# Designing an antibody against a DUF5611 domain protein

The target is a DUF5611 domain-containing protein from a Methanomassiliicoccales archaeon: MMEYDIKRGHFKNIESDGLKDMLTEFFGGYQEDGDTLIANYGAMIEMRVKVLSKSSLVVETKTDTNVSDDVAMDTIRKFNKFLESATGLNSKQRRDRLSKKAKEGKL

The starting antibody Fv, numbered sequentially along each chain, is: VH: EVQLVESGGGLVKPGGSLKLSCAASGFDFDFSQMSWVRQSPEKRLEWVATIMSNNIDIYYPDSVKGRFTISRDNAKNTLYLQMSSLRSDDTAIYYCTRFYYSKGGTSYWGQGTILTVSS VL: DIVVTQSPKFMSTSAGDRVSITCKARQDVGNFINWYQQKPGQSPKLLIYRASKRATGVPDRFTGSGSGTDFTLTISSVQSEDVADYFCQQYYIGQYTFGAGTKLELK

A model of the two together, with the target as the first chain:
């Protein structure tokens, strides 16, 4: 389970049906389990995503390691692009924020 | 500029096979889901296949499941539709399509390629 | 497959009239309904996405409404250039099905 920051001003992109649109666009669809959205795609047996607040998104994944390299790489690229679209932060920015939180003891 | 160019249509006898191609340019094909949609002579639109940005996350309606195979070659920016066990009611214009809804709603359609299934 | 039933099949109206076209999904599709316009010799053009959102460049006289199973496309004041075929499409969970279409004509 990972908590990702949503960049200031980017919550509008996922509010209402925006997150559902992104799951459809990037992963072909989703299922609902209460306030959690669930996608199955490529190597991701299950991705669970929930909006925690206007500034935070929680994601949990279960991944199959017995897929071809092409499927694995496609899955990783799709996951990273999805998170960038949903949060407004690229992979480096997300890593930098996590590192800062770890140094400050806020994980 | 987004371009989708279909090819490979023609006249085929019932029970025959044909492979359609779609050359894509002007967008990030490698990350895009792609679809085939057909339009009958009676103007009915029918979705026939969707493929995600890989060759394993694939969806078909019951009308074509088991007879049609969608595939893609990301290195060549090309979408394919392999059709087999063709019937007269498969006669249609086949469109290569990309639907993109997350920012302002767009859809891209090629010009279409014609398949005729006739004795 | 999620069947959508579109009505009417044909509509004859006068310029300036208000018209409505309905689309009924066999099951709940949330708000994942698109509406398309198709003129002779052209590919379909997206008018409405997510049941109620106008696509870029679409005039204000086109409005979409509904959610769940019952959806409506309304043209508030029909213009001569609106003579076309109209299709609804559900796109719930990466599956797409189209209504049978409505032909709009002017008297």
């Amino acid at each position: 389970m990972m908590e990702y920051d949503i960049k200031r001003g980017h919550f509008k992109n996922i509010e209402s049906d925006g997150l559902k649109d992104m799951l459809t666009e990037f992963f072909g669809g989703y299922q609902e389990d209460g306030d959690t959205l669930i996608a199955n795609y490529g190597a991701m047996i299950e991705m669970r995503v929930k909006v925690l607040s206007k500034s935070s998104l929680v994601v949990e994944t279960k991944t199959d390691t017995n897929v071809s390299d092409d499927v694995a790489m496609d899955t990783i690229r799709k996951f990273n692009k999805f998170l960038e679209s949903a949060t407004g932060l690229n992979s480096k920015q997300r890593r930098d924020r996590l590192s800062k939180k770890a140094k400050e003891g806020k994980l | 500029e987004v371009q989708l160019v279909e090819s490979g249509g023609g006249l085929v006898k019932p029970g025959g096979s044909l492979k359609l191609s779609c050359a894509a340019s002007g967008f990030d094909f490698d990350f895009s889901q792609m679809s085939w949609v057909r339009q009958s002579p009676e103007k009915r639109l029918e979705w026939v296949a969707t493929i995600m940005s890989n060759n394993i996350d694939i969806y078909y309606p019951d009308s074509v499941k088991g007879r049609f195979t969608i595939s893609r070659d990301n290195a060549k920016n090309t979408l394919y539709l392999q059709m087999s066990s063709l019937r007269s009611d498969d006669t249609a214009i086949y469109y290569c399509t990309r639907f993109y809804y997350s920012k302002g709603g767009t859809s891209y359609w090629g010009q279409g390629t014609i398949l005729t299934v006739s004795s | 497959d999620i069947v959508v039933t579109q009505s009417p099949k044909f509509m004859s109206t006068s310029a300036g009239d208000r018209v409505s076209i309905t689309c009924k999904a066999r099951q709940d599709v949330g708000n994942f309904i698109n509406w398309y316009q198709q003129k002779p010799g052209q590919s379909p053009k997206l008018l409405i996405y997510r049941a109620s959102k106008r696509a870029t460049g679409v005039p204000d006289r086109f409005t979409g409404s509904g959610s769940g199973t019952d959806f409506t496309l309304t043209i508030s004041s029909v213009q001569s250039e609106d003579v076309a075929d109209y299709f609804c499409q559900q796109y719930y969970i990466g599956q797409y099905t189209f209504g049978a279409g409505t032909k709009l004509e002017l008297k």

All structures and effects on binding here are computed, not measured, and may be mistaken.

## CDR-H1, CDR-H3 and the light-chain loops

What happens if heavy-chain Phe31 goes to Tyr, heavy-chain Tyr100 to Arg and light-chain Tyr91 to Ser? The combination is expected to reduce affinity, and the starting design remains the parent. There, Phe31 in CDR-H1 lies against target Arg77 and Lys81, with a backbone hydrogen bond to Lys78. Tyr100 in CDR-H3 rests on target Glu25, while Tyr91 in CDR-L3 has no steady partner. The mutant cannot be placed reliably, so we cannot tell which mutation is responsible.

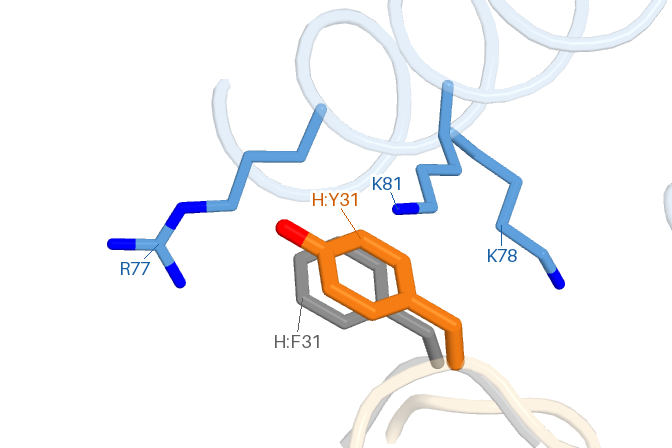
Heavy-chain Phe31 to Tyr near target Arg77, Lys78 and Lys81, with the old side chain gray, the new one orange and the target's residues blue. The close-ups each come from a single predicted structure, whose polar contacts are dashed; the description keeps to bonds found in a majority of the models.

How about shortening light-chain Asn31 to Ser, in CDR-L1? This is expected to enhance affinity, and the design becomes the parent. Asn31 hydrogen-bonds to target Asp17; serine preserves that link and also bonds to Asp17 through its backbone. Next door, light-chain Phe32 trades target Tyr30 for Asp17 and Asp21. The shorter side chain may let the loop settle closer to this acidic helix.

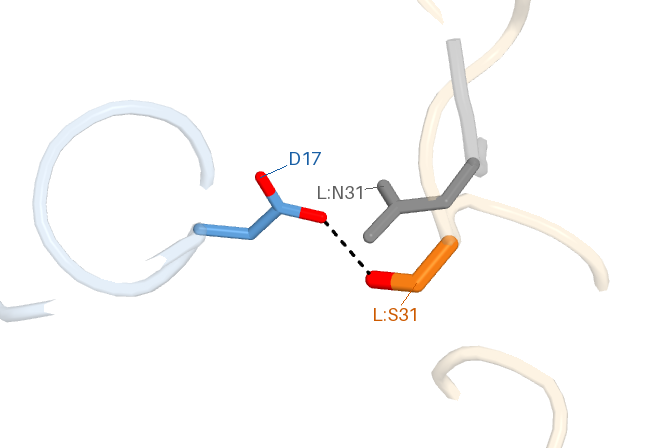
Light-chain Asn31 to Ser beside target Asp17.

Suppose we change heavy-chain Tyr100 to Ser, light-chain Tyr92 to Trp and light-chain Gly94 to Thr? Expected affinity falls sharply, so we keep the parent. The original residues only graze the target: Tyr100 at Glu25, Tyr92 at Tyr30 and Glu32, and Gly94 at Gly28. No dependable binding mode emerges for the mutant. Added bulk in CDR-L3 could be responsible, but so could the missing ring in CDR-H3.

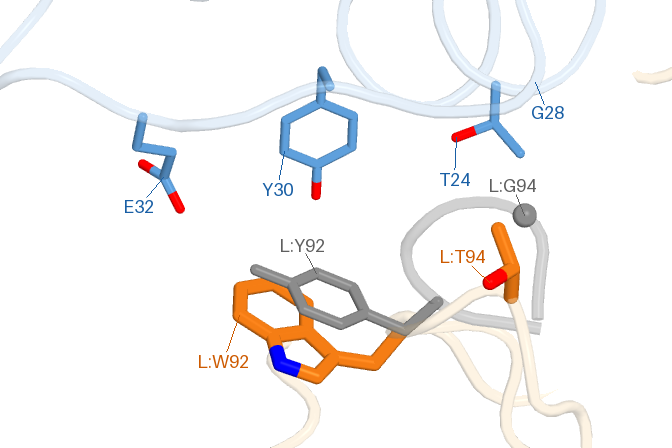
Light-chain Tyr92 to Trp and Gly94 to Thr, with target Thr24, Gly28, Tyr30 and Glu32.

What does a single methyl group do, with light-chain Gly94 to Ala? It is expected to reduce affinity, and the glycine stays. Gly94 brushes target Gly28, whereas alanine makes no lasting contact. Glycine permits close approaches and unusual backbone angles, and CDR-L3 may depend on either.

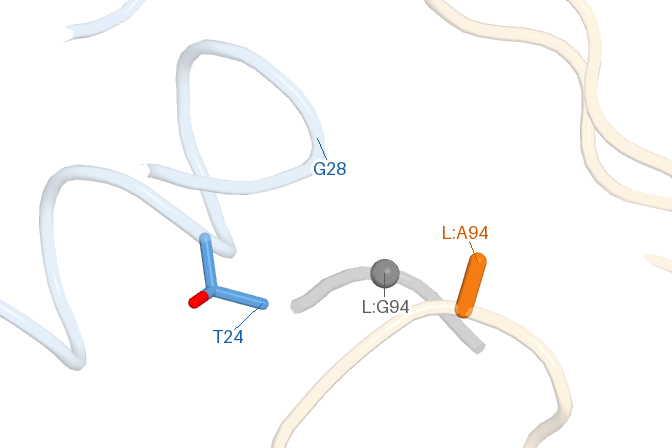
Light-chain Gly94 to Ala near target Thr24 and Gly28.

## CDR-H1 and target Arg77

Does charge matter if heavy-chain Asp28 becomes Asn? A large reduction in affinity is expected, and the mutation is dropped. Asp28 forms a salt bridge with target Arg77 in this parent, and with asparagine the model finds no trustworthy arrangement of the complex. Since the two side chains are nearly the same shape, the lost negative charge is the likely cause.

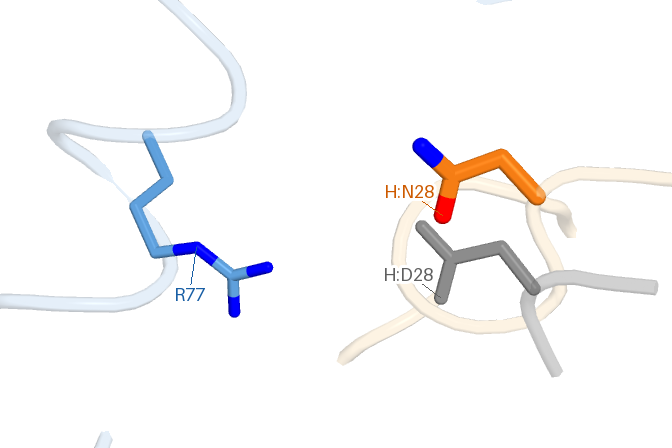
Heavy-chain Asp28 to Asn beside target Arg77.

And if we reverse a nearby charge, taking heavy-chain Asp30 to Arg? This too is expected to reduce affinity greatly, leaving the parent in place. Asp30 only skims target Asp74 and Arg77, yet the mutant's position on the target becomes uncertain. A long, positive side chain may be unwelcome so near Arg77.

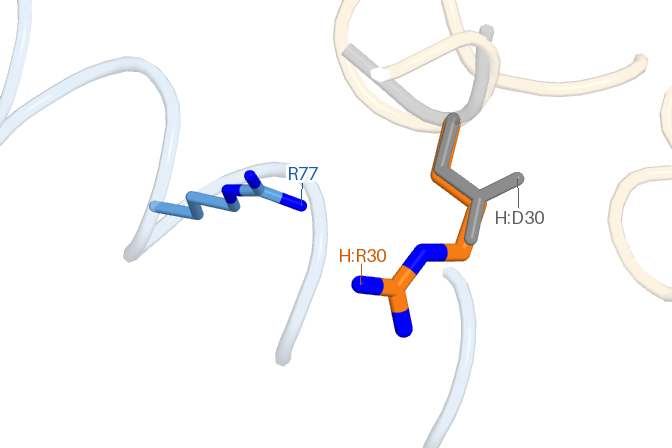
Heavy-chain Asp30 to Arg near target Arg77.

## The light chain and the helix at target Asp17

What comes of enlarging light-chain Phe32 to Trp? The design is expected to bind far more weakly and is set aside. Phe32 presses against target Asp17, Lys20 and Asp21, while the tryptophan version has no convincing docked structure. This charged surface probably accommodates a larger aromatic ring poorly.

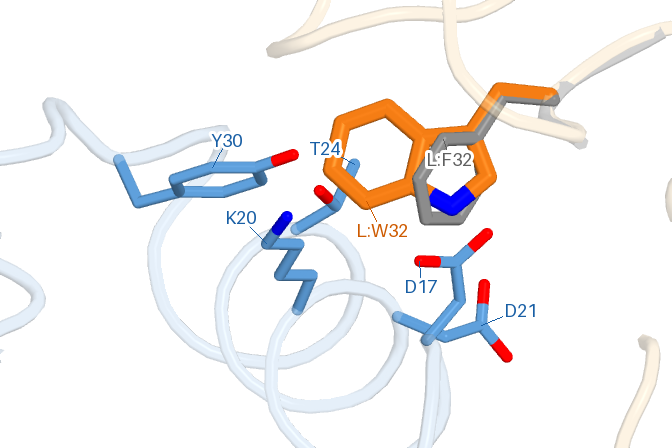
Light-chain Phe32 to Trp, laid onto the parent's pose, with target Asp17, Lys20, Asp21, Thr24 and Tyr30.

What about light-chain Arg50 to Gln, in CDR-L2? We expect much lower affinity, so arginine is retained. Arg50 lies against target Asp17 and Asp21. Glutamine still touches Asp17 and hydrogen-bonds to its backbone, and light-chain Phe32 regains target Tyr30, but position 50 no longer reaches Asp21. A neutral hydrogen bond seems a poor substitute for a positive charge beside these aspartates.

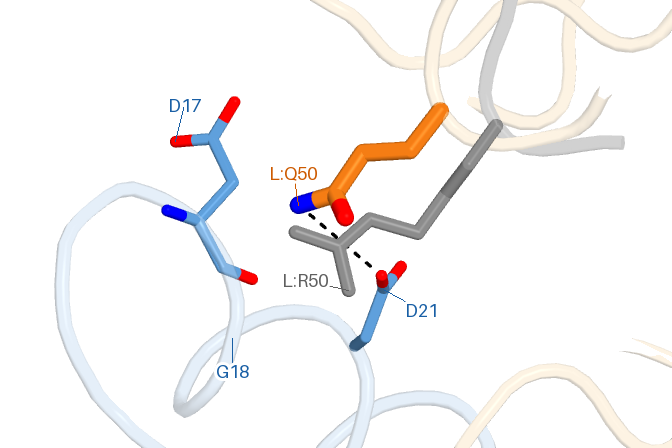
Light-chain Arg50 to Gln, with target Asp17, Gly18 and Asp21.

How does a small polar residue fare, with light-chain Phe32 to Asn? It is expected to enhance affinity, giving us a new parent. Asparagine gives up the ring's contacts with target Asp17, Lys20 and Asp21 and merely brushes Tyr30. Light-chain Ser31 also lets go of target Asp17, and heavy-chain Asp28 loses its bridge to target Arg77.

In exchange, the heavy chain gains a backbone hydrogen bond from Asp30 to target Arg77, a salt bridge from Arg98 to target Glu25, and packing of Tyr101 on target Thr24. Removing the ring may let the whole antibody sit more favorably, which would also fit the tryptophan result.

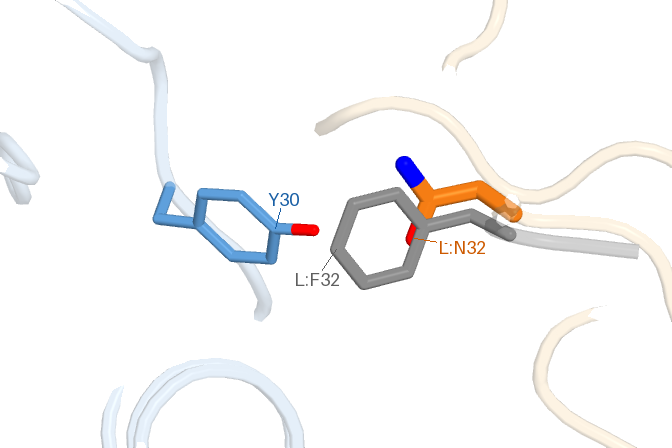
Light-chain Phe32 to Asn near target Tyr30, with the old binder laid onto the new pose.

## CDR-H2, CDR-H3 and the light-chain rim

What if heavy-chain Ser102, in CDR-H3, becomes Gly? Affinity is expected to drop steeply, and serine stays. Both residues make only glancing contact with target Glu25, so the contacts do not explain this. Glycine might leave the loop too flexible.

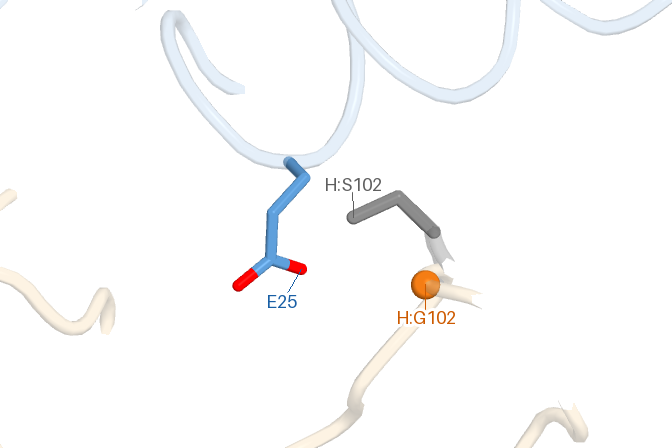
Heavy-chain Ser102 to Gly near target Glu25.

How does CDR-H2 respond to heavy-chain Asp57 to Val? The mutation is expected to reduce affinity substantially and is not kept. Both residues lie against target Tyr41, but valine's side chain cannot replace aspartate's hydrogen bond to the backbone of target Gly42. Heavy-chain Asp30 and Phe31 also lose their backbone bonds to target Arg77 and Lys78, and Phe31 leaves target Phe26. New heavy-chain contacts with target Asp70 and Glu25 apparently do not compensate. Asp57 may help anchor the whole heavy chain.

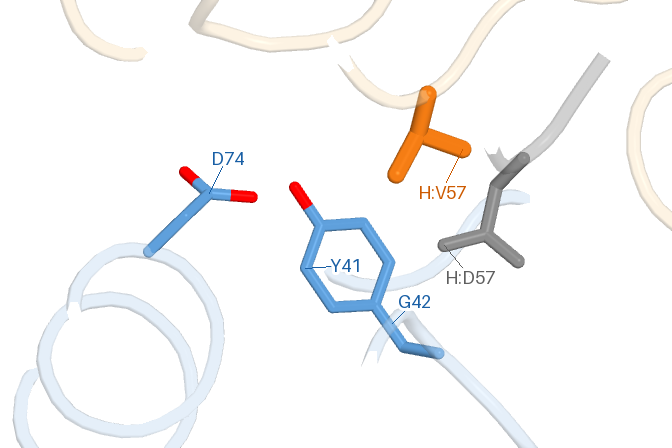
Heavy-chain Asp57 to Val, with target Tyr41, Gly42 and Asp74.

What follows from combining heavy-chain Met52 to Leu, heavy-chain Tyr101 to Phe and light-chain Ile93 to Asn? A large loss of affinity is expected, and the parent stands. Met52 in CDR-H2 nestles against target Phe27, Gly28 and Tyr41. Tyr101 covers target Thr24 and bonds to Glu25 through its backbone, while Ile93 in CDR-L3 rests on target Tyr30 and Gln31. The mutant has no reliable pose. Branched leucine may fit less well than flexible methionine, but this design cannot separate the mutations.

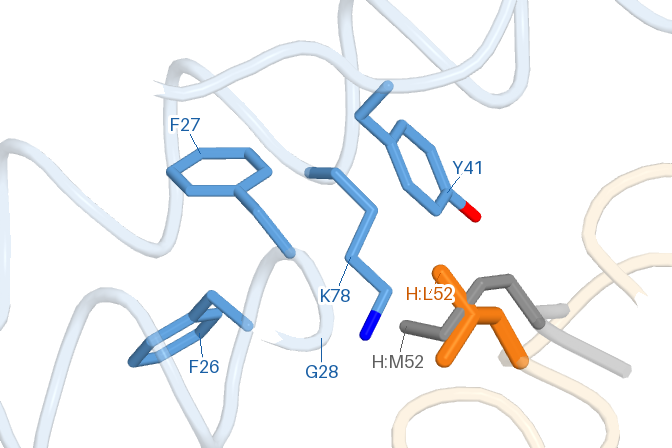
Heavy-chain Met52 to Leu, with target Phe26, Phe27, Gly28, Tyr41 and Lys78.

So what does light-chain Ile93 to Asn do alone? It is expected to reduce affinity, though less than the trio, and we keep isoleucine. Asparagine stays on target Tyr30 and hydrogen-bonds to its backbone but leaves Gln31. Elsewhere, heavy-chain contacts reshuffle around target Glu25 and Arg77, and light-chain Tyr91 comes off target Thr24. Nonpolar coverage seems more useful here than an extra hydrogen bond.

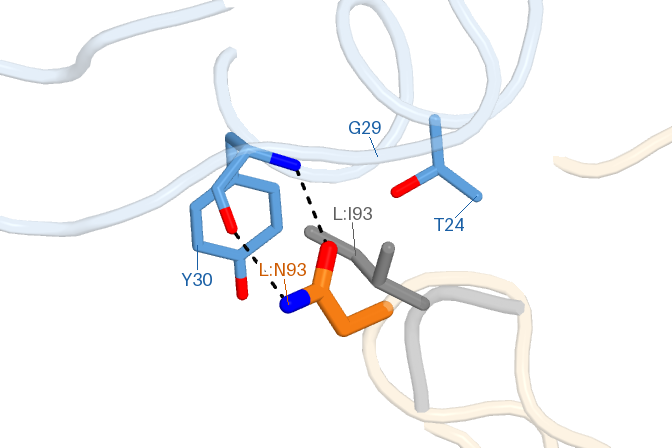
Light-chain Ile93 to Asn, with target Thr24, Gly29 and Tyr30, and the old binder laid onto the new pose.

Now, what of heavy-chain Tyr101 to Phe together with light-chain Gly30 to Asp and Tyr96 to Arg? This design is expected to enhance affinity, and all three mutations pass into the new parent. Phe101 keeps tyrosine's contacts with target Thr24 and Glu25, suggesting that the hydroxyl is dispensable. In CDR-L1, where glycine had no steady partner, Asp30 forms a salt bridge with target Lys20 and a hydrogen bond with Tyr30, despite approaching the like-charged Glu32. In CDR-L3, Arg96 hydrogen-bonds to the backbone of target Gly28, which tyrosine only grazed.

Heavy-chain Ser53 also gains a hydrogen bond to target Lys78, and light-chain Asn32 settles onto target Tyr30. The added polar contacts plausibly help, but no single mutation can take the credit.

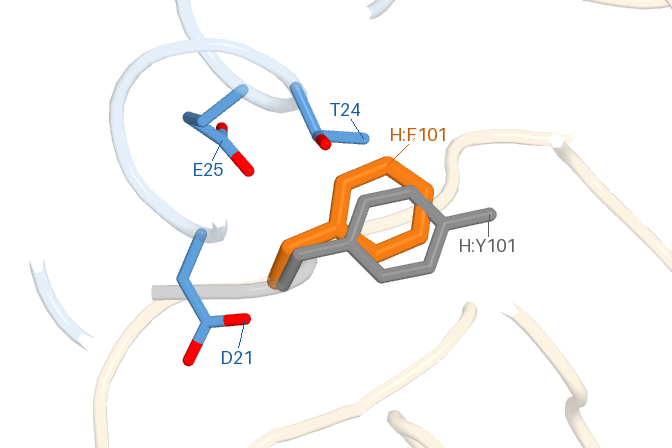
Heavy-chain Tyr101 to Phe, with target Asp21, Thr24 and Glu25.

What happens when heavy-chain Ser53, in CDR-H2, grows to Asn? Lower affinity is expected, so the parent is unchanged. Serine hydrogen-bonds to target Tyr41, Asp74 and Lys78. Asparagine bonds to and packs against Tyr41 and Lys78 but misses Asp74. Heavy-chain Asn54 shifts onto Tyr41 and loses its own bond to Asp74, and heavy-chain Ile56 leaves target Gly42. The larger residue appears to disturb a closely fitted network.

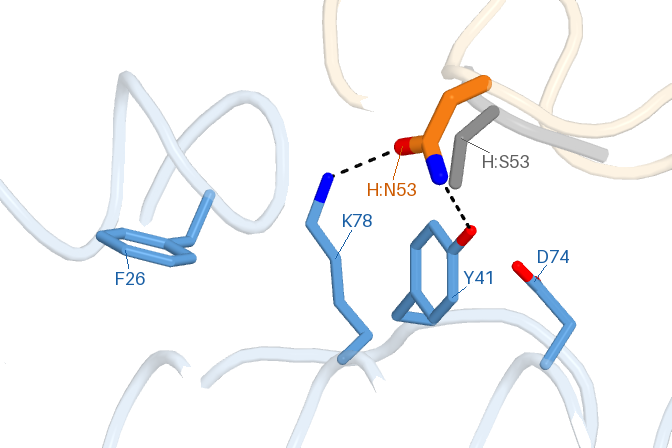
Heavy-chain Ser53 to Asn, with target Phe26, Tyr41, Asp74 and Lys78.

Where do heavy-chain Tyr100 to Trp, heavy-chain Phe101 to Leu and light-chain Lys53 to Tyr take us? Together they are expected to reduce affinity, and none is carried forward. Trp100 rests on target Glu25 as tyrosine did. Leu101 touches target Asp21 and Thr24 but lacks the backbone bond to Glu25, which heavy-chain Ser102 now engages. In CDR-L2, Tyr53 hydrogen-bonds to target Asp17, where lysine only skirted Asp17 and Asp21. Light-chain Arg96 loses its bond to target Gly28. The lost bonds, or the charge removed near the aspartates, may outweigh the gains.

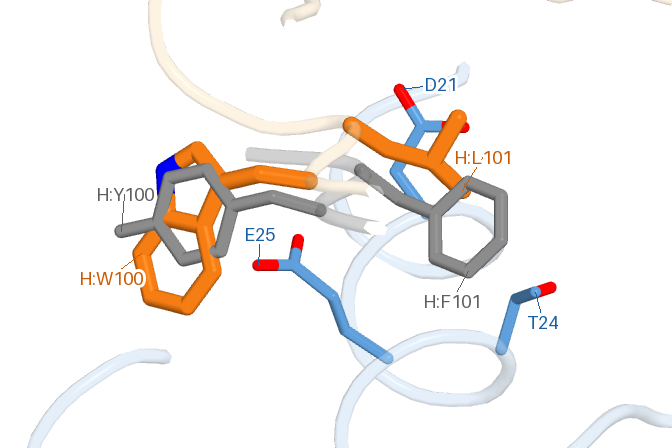
Heavy-chain Phe101 to Leu and Tyr100 to Trp, with target Asp21, Thr24 and Glu25.

## CDR-H1 and the contacts at target Tyr30

What do we get from heavy-chain Phe31 to Leu with light-chain Asn32 to Arg and Tyr49 to Phe? Affinity is expected to be greatly reduced, and we stay with the parent. Leu31 keeps contact with target Arg77 but loses phenylalanine's packing and backbone bond at Lys78. Arg32 still touches target Tyr30, but exchanges asparagine's hydrogen bond there for salt bridges with Asp17 and Asp21. Framework position 49 has no steady contact either way. New salt bridges do not guarantee a gain: losing Lys78 or restoring bulk at position 32 could cost more.

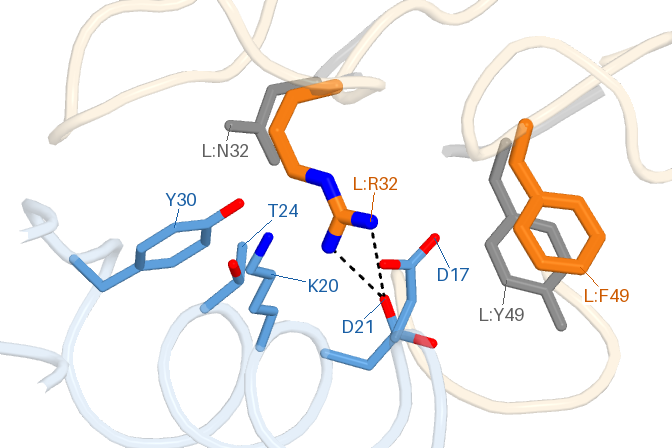
Light-chain Asn32 to Arg and Tyr49 to Phe, with target Asp17, Lys20, Asp21, Thr24 and Tyr30.

And heavy-chain Phe31 to Asn, heavy-chain Asn54 to Gly and light-chain Ile93 to Glu? These are expected to reduce affinity severely, so the parent is retained. Asn31 keeps the backbone bond to target Lys78 and touches Lys81, but the ring's packing on Arg77 and Lys78 is gone. Gly54 cannot make asparagine's side-chain hydrogen bonds to target Tyr41 and Asp74, and heavy-chain Ile56 slips off target Gly42. Glu93 hydrogen-bonds to target Gln31 while abandoning Tyr30. Each mutation gives something up, and their shares of the loss are unknown.

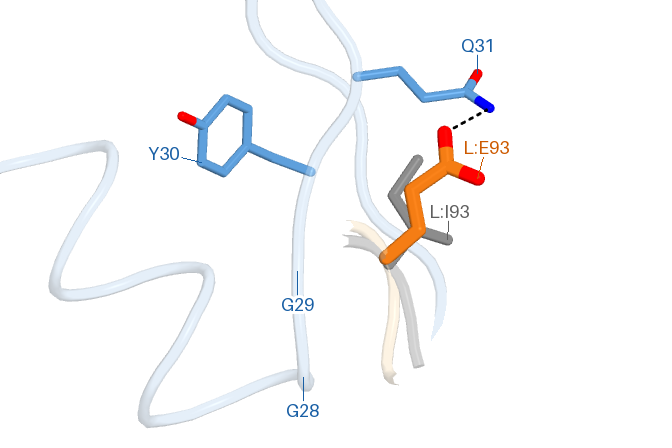
Light-chain Ile93 to Glu, with target Gly28, Gly29, Tyr30 and Gln31.

## What this target wants from a binder

The best design carries heavy-chain Tyr101 to Phe and light-chain Gly30 to Asp, Asn31 to Ser, Phe32 to Asn and Tyr96 to Arg. It has a confidently modelled interface and is expected to bind far more strongly than the start.

Its sequence is: VH: EVQLVESGGGLVKPGGSLKLSCAASGFDFDFSQMSWVRQSPEKRLEWVATIMSNNIDIYYPDSVKGRFTISRDNAKNTLYLQMSSLRSDDTAIYYCTRFYFSKGGTSYWGQGTILTVSS VL: DIVVTQSPKFMSTSAGDRVSITCKARQDVDSNINWYQQKPGQSPKLLIYRASKRATGVPDRFTGSGSGTDFTLTISSVQSEDVADYFCQQYYIGQRTFGAGTKLELK

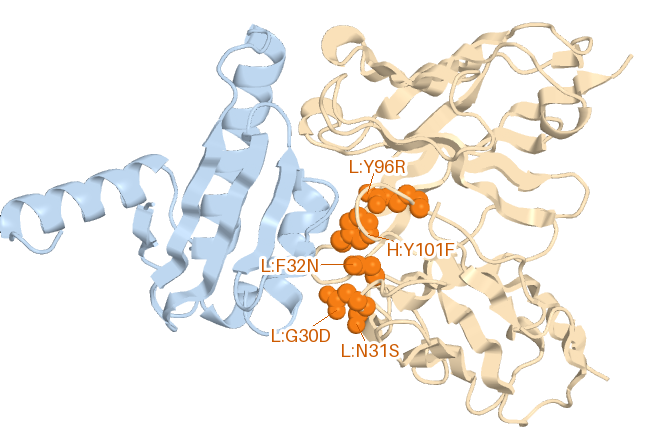
The final complex, with the target pale blue, the binder pale orange and side chains that differ from the start as orange spheres.

On the heavy chain, the predictions favor a polar CDR-H2 network around target Tyr41, Gly42 and Asp74, built from a small Ser53, Asn54 and Asp57, with nonpolar Met52 and Ile56 alongside. They favor keeping Asp28 and Asp30 near target Arg77, and Ser102 in CDR-H3. Gln33 bonds to the target backbone at Thr24 and Glu25. Aromatic rings at 31, 100 and 101 cover target Arg77, Lys78, Thr24 and Glu25, although these positions were only mutated in combinations.

On the light chain, they favor positive Arg50 against target Asp17 and Asp21, a small polar residue at 32 and nonpolar Ile93 against target Tyr30, and glycine at 94. Asp30 facing target Lys20 and Arg96 reaching target Gly28 are favored as part of a group with heavy-chain Phe101.

The predictions argue against bulk at light-chain 32 and 94 or heavy-chain 53, against removing the charges that face target Arg77 and Asp21, and against trading established contacts for an isolated new hydrogen bond or salt bridge.